The target is a STAS domain-containing protein from Planctomycetaceae.

Target sequence: MSTLQCTEPQTSLRVIELLSLPSEEIDAQFRQMEEVEIIDFGHVESVTSWFIASLAKSLLERTSSSPELQIVSTTDQVQRTLTACGLSEFIN

Starting minibinder sequence: SSLEAKRKFLNSFIDALVKNPGVSENSLQVFVVVFADLLEAKDVLEQLEKKREKLKKDPNASERSIRIVERLIEMFKEYVEELENQ

Predicted complex (target, then binder):
């Protein structure tokens, strides 16, 4: 019973795993952002403008019922990109 | 990716900005910086002006929606000029 399959919403999103997917699957992952609490940039050295735009759009579409969001494990380069795009408020 | 896909994405981003009642200058900044890199400046401005005209002709469009698009045009032109001067 304790190992039964659960359909829990994803609370942590690993960006490195997203970057390995086709663009259309990345969009599907972003549509599941409502329950995400952590966006983890571990092992990510840089991101494209397309990815940042997709992320930002999904953040604009989150409802007030979504949990607080944190962006973690960013390199200096990723932090500069996020800051230049006005997303620094989420960086921990 | 094709130019048409980028234009559709740009327009969907504008719609998300207009729809969000809590949109901030930071959200507009994301648009400006990202789309200055993703598309030719001429293309971005053309799409913004088309949206502005569409909203001005739409009797159901809010004054707020028009002001957001006008602010984006203003910020985008300033940002592109800054890039060209670097």

All structures and binding outcomes here are predictions drawn from computed models of the interface, not measurements.

## Mutant 1: F13Q

F13Q replaces a phenylalanine in the binder's first helix that rests against target A53, A56, K57 and L60. One would expect this mutant to bind far more weakly than the starting design, which remains the current lead. No reliable bound arrangement emerges, probably because a polar amide is a poor substitute for a ring covering a largely nonpolar surface.

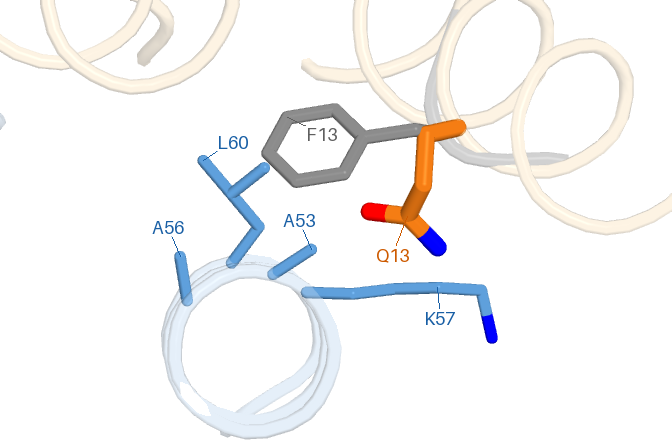
F13Q laid onto the earlier design's pose, with the old side chain gray, the new one orange, and target A53, A56, K57 and L60 blue. Here and below, any dashes link polar atoms that lie close in one sampled model; the text follows the consensus of the predictions, so the two can differ.

## Mutant 2: S1P

S1P alters the binder's first residue, which only grazes target W50. In summary, the prediction is an improvement, and the edit is kept. Proline lies against W50, suggesting that its nonpolar ring suits the indole better than a small hydroxyl side chain does.

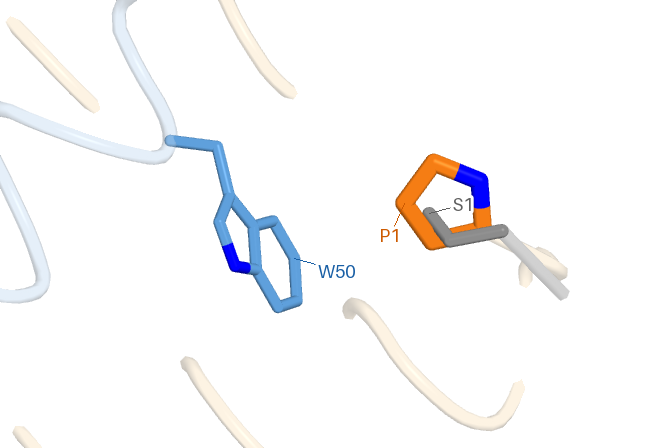
S1P beside target W50.

## Mutant 3: S27F

S27F replaces a serine in the binder's second helix that scarcely reaches target L60. The mutant is predicted to bind more avidly than the current lead, and takes its place. The ring meets target A56, L59, L60 and F90, apparently covering a hydrophobic patch that serine left open. Hydrogen bonds also appear from binder N26 to the target G86 backbone, and between the backbones of binder V30 and target C85.

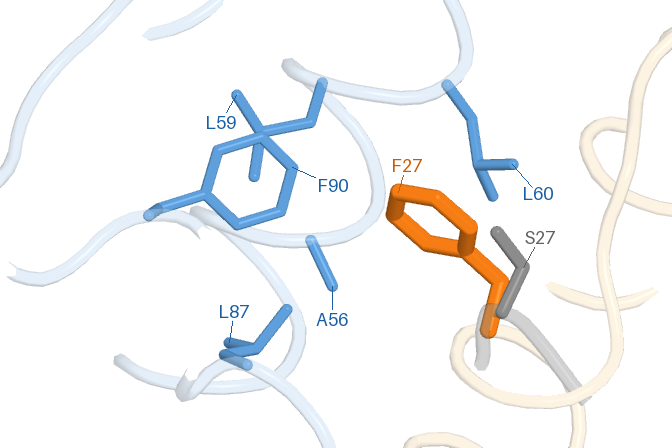
S27F with target A56, L59, L60, L87 and F90.

## Mutant 4: P1R, K6L, F9V, V34Q

P1R, K6L and F9V all alter binder residues touching target W50, with F9 also reaching target D27, A53, S54 and K57. V34Q changes a second-helix valine seated against target S49, I52 and A53. Predicted engagement of the target wanes sharply, and the edits are dropped. The binder cannot be placed with confidence. Lost nonpolar packing is a plausible cause, but no single edit can be blamed.

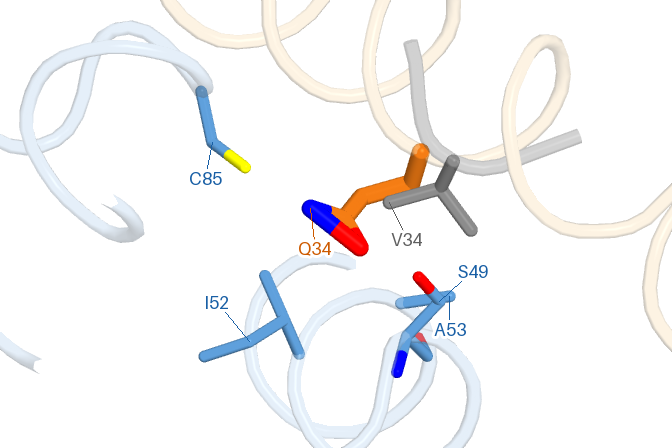
V34Q with target S49, I52, A53 and C85.

## Mutant 5: V34I

V34I adds a carbon to that same valine beside target S49, I52 and A53. This form is predicted to grip the target less tightly, so valine stays. Isoleucine retains those neighbours and reaches target C85, but binder N26 loses its hydrogen bond to target G86, and binder D37 its packing against target S49. The extra bulk may nudge the helix out of position.

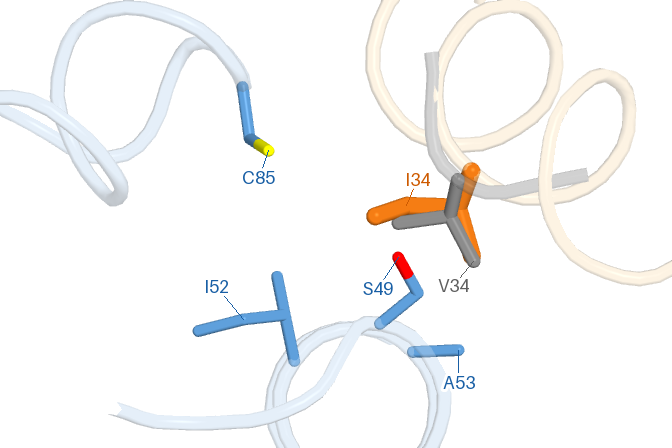
V34I with target S49, I52, A53 and C85.

## Mutant 6: F9M

F9M exchanges the first-helix ring that spans target D27, W50, A53, S54 and K57. The mutant's modelled binding outperforms the current lead's, and M9 joins P1 and F27. Methionine keeps the same partners, while binder S12 gains a hydrogen bond to target K57 and binder V30 settles against target G86. A flexible hydrophobic chain may let both helices seat more closely.

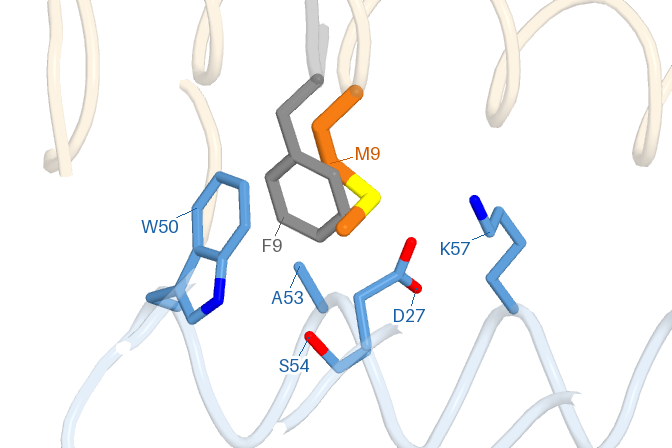
F9M with target D27, W50, A53, S54 and K57.

## Mutant 7: Q29L, V33M, V34M, D37S

These edits all fall in the binder's second helix. There Q29 hydrogen-bonds to the target A84 backbone, Q29 and V33 touch target C85, V34 meets target S49, I52 and A53, and D37 hydrogen-bonds to target S49. One would expect the mutant to bind far more weakly than the current lead, which stands. No dependable complex is found, perhaps because the edits remove hydrogen-bonding groups while crowding a close-fitting surface.

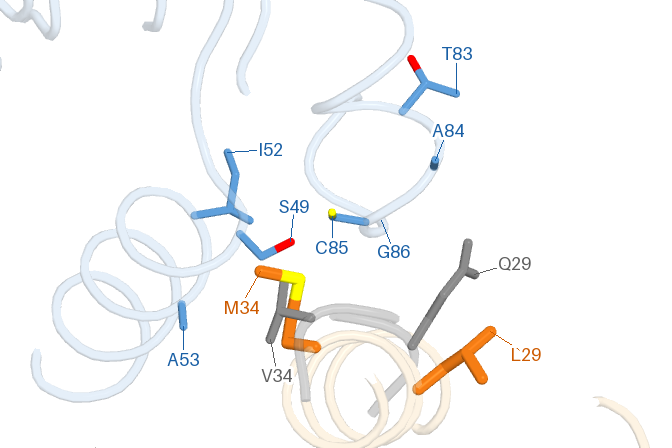
V34M and Q29L with target S49, I52, A53 and T83 through G86.

## Mutant 8: A16G

A16G removes a first-helix methyl group that contacts target L60. The prediction amounts to a roughly neutral change, and alanine is retained. Glycine hardly reaches L60, so this small contact seems to contribute little.

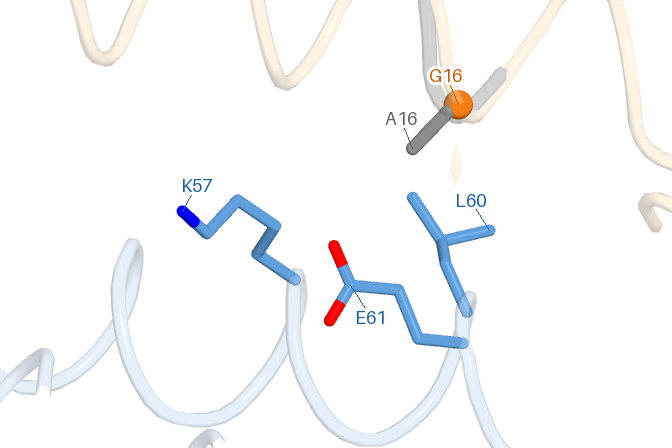
A16G with target K57, L60 and E61.

## Mutant 9: P1G, K6R, N26T, F27W

Before these edits, binder P1 touches target S23 and W50, and binder K6 also meets W50. In the second helix, N26 hydrogen-bonds to target G86 and F27 covers the patch around target F90. The mutant is predicted to bind less avidly than the current lead and is set aside. R6 maintains contact and W27 adds target L87, but G1 and T26 barely engage. Binder Q29 also loses target A84 and C85, and binder V30 loses target A56. The larger ring may displace the helix, although its effect is not isolated.

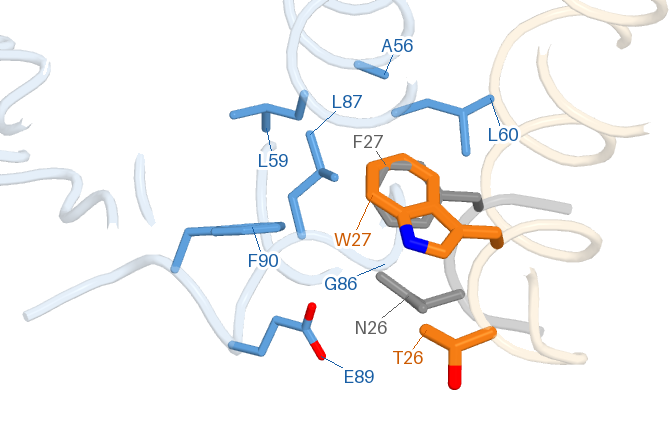
F27W and N26T with target A56, L59, L60, G86, L87, E89 and F90.

## Mutant 10: K6R, N20A, F27L, V30Y

K6R and F27L again alter contacts with target W50 and the F90 patch. N20A changes a loop residue hydrogen-bonded to the target L60 backbone, and V30Y a valine nestled against target A56, G86 and L87. Computed engagement falls steeply, leaving the current lead in place. L27 keeps only target L60, R6 and A20 make glancing contact, and Y30 turns to target I52, A53 and C85. Although tyrosine hydrogen-bonds to the target backbone at S49 and A53, binder N26 and Q29 lose their own such bonds, suggesting a disturbed second helix.

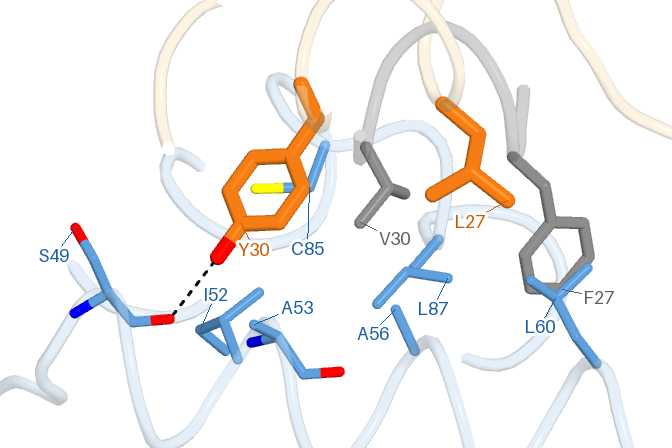
V30Y and F27L with target S49, I52, A53, A56, L60, C85 and L87.

## Mutant 11: S2T, F13D, V23A, F27L

S2T and V23A change binder loop residues that brush target E24 and L60, respectively, while F13D and F27L replace the rings sharing target A56 and L60. This form is predicted to grip far less tightly and is discarded. Its placement is uncertain. A charge on the nonpolar surface beneath F13 is a likely contributor, consistent with F13Q, but the other edits may also matter.

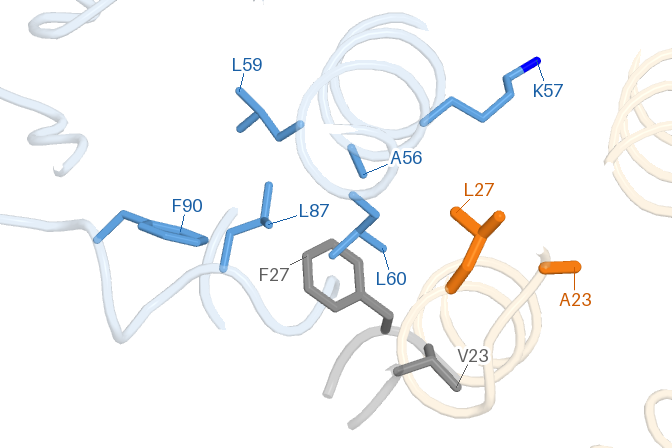
F27L and V23A with target A56, K57, L59, L60, L87 and F90.

## Mutant 12: K6F

K6F replaces the first-helix lysine lying along target W50. The mutant's predicted binding underperforms the current lead's, so lysine stays. Phenylalanine still touches W50, and the contacts do not explain the decline.

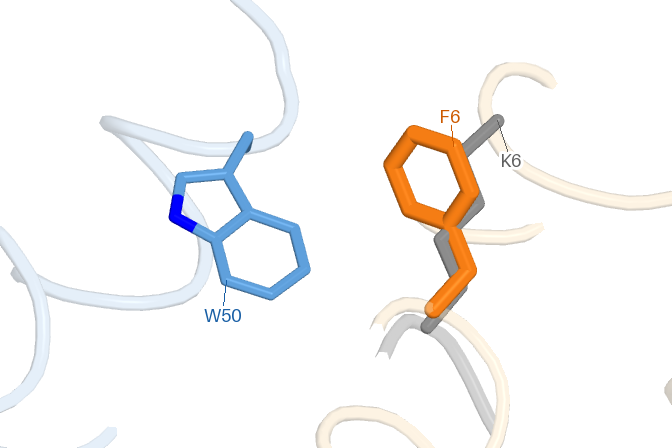
K6F beside target W50.

## Mutant 13: F27M, Q29R, V33T, L38R

These edits run along the binder's second helix, where F27 covers the target's F90 patch, Q29 and V33 meet target C85, and L38 leans on target S49 and W50. One would expect far weaker binding than with the current lead, and none is kept. The model offers no trustworthy binding mode, possibly because polar or charged groups replace nonpolar contacts.

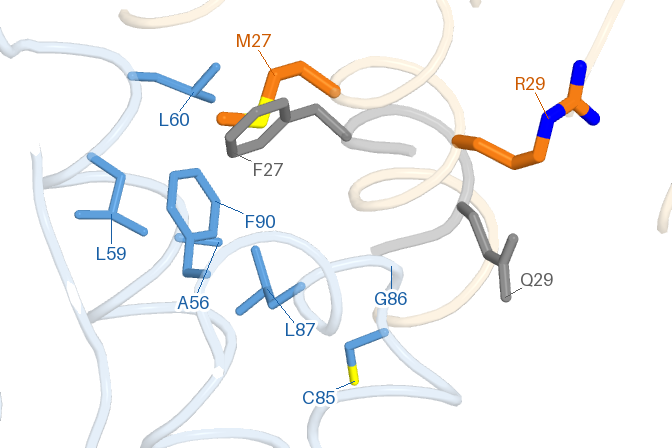
F27M and Q29R with target A56, L59, L60, C85, G86, L87 and F90.

## Mutant 14: V34I

V34I recurs at the valine facing target S49, I52 and A53, now in a binder carrying M9. In sum, the prediction is a setback, and valine again stays. Isoleucine adds target C85 as before, but binder N26 parts from target G86 and binder K6 from target W50. The repetition supports the inference that this site has little spare room.

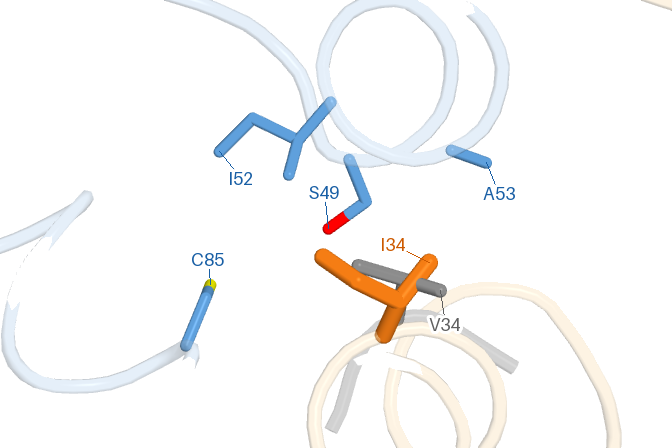
V34I among target S49, I52, A53 and C85.

## Mutant 15: K6V, N20S, G22R, L38M

K6V and L38M alter binder residues touching target W50. In the binder's loop, N20S changes the hydrogen-bond partner of the target L60 backbone, and G22R replaces a glycine without lasting target contact. The mutant is expected to bind more avidly than the current lead, and all its edits carry forward.

R22 lies against target L60 and R62 and hydrogen-bonds to the target backbone at R62 and T63. S20 preserves the L60 bond and adds packing, V6 and M38 keep their predecessors' partners, and binder N26 switches from target G86 to E89. Arginine's long reach to backbone carbonyls plausibly helps, though the gain belongs to the edits as a group.

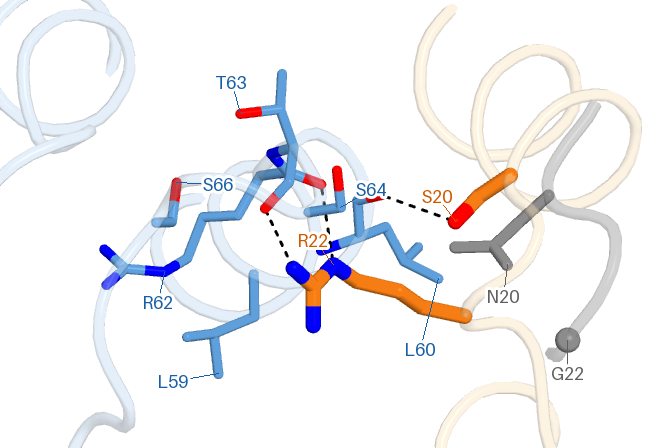
G22R and N20S with target L59, L60, R62, T63, S64 and S66.

## Mutant 16: F13N

F13N puts a short amide in place of the binder ring covering target A53, A56, K57 and L60. Predicted engagement wanes, and phenylalanine is retained. Asparagine only skims A53 and K57, and although binder M9 and F35 gain contact with target A53, they apparently cannot replace the lost hydrophobic cover.

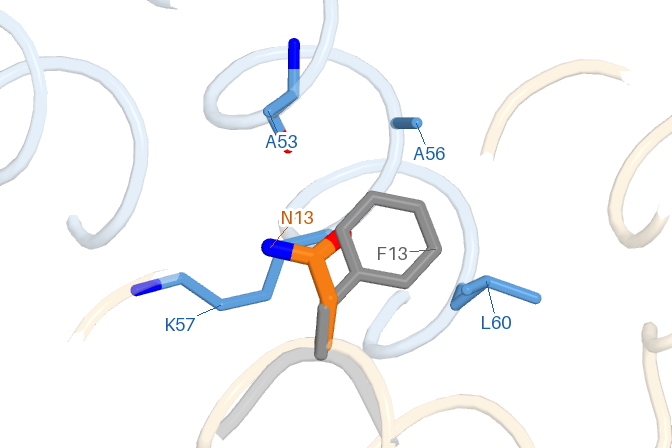
F13N with target A53, A56, K57 and L60.

## What the predictions favor

The best design is mutant 15, which carries S1P, K6V, F9M, N20S, G22R, S27F and L38M. Its interface is confidently modelled, and its predicted binding is far better than that of the starting design.

Final sequence: PSLEAVRKMLNSFIDALVKSPRVSENFLQVFVVVFADMLEAKDVLEQLEKKREKLKKDPNASERSIRIVERLIEMFKEYVEELENQ

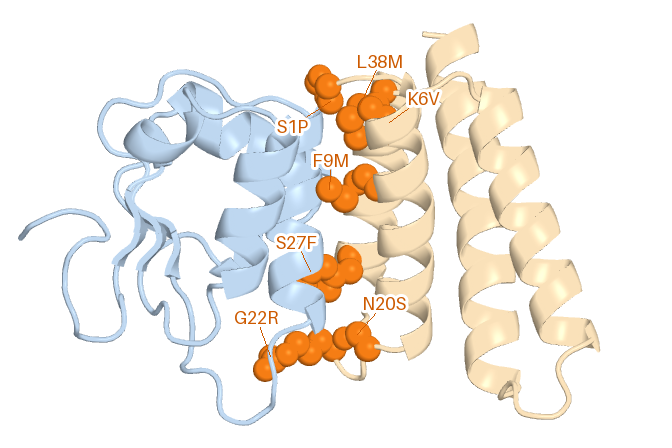
The final complex, with the target pale blue, the binder pale orange, and side chains that differ from the start as orange spheres.

The predictions favor a hydrophobic centre, with phenylalanines at binder positions 13 and 27 covering the target surface around A56, L60 and F90. Near target W50 they favor proline at binder position 1 and methionine at 9, with valine at 6 and methionine at 38 accommodated. Compact valines at binder positions 30, 33 and 34 suit the close approach to target I52 and C85, although only position 34 is tested alone.

Around this centre, the favored design offers polar side chains for hydrogen bonds. Binder S12, N26 and D37 pair with target K57, E89 and S49, respectively, while binder S20, R22 and Q29 reach the target backbone. Their separate contributions remain unresolved.

The predictions argue against polar residues at binder position 13, extra bulk at 34 and phenylalanine at 6. They also disfavor second-helix edits that gain a local contact at the expense of the surrounding packing and hydrogen bonds.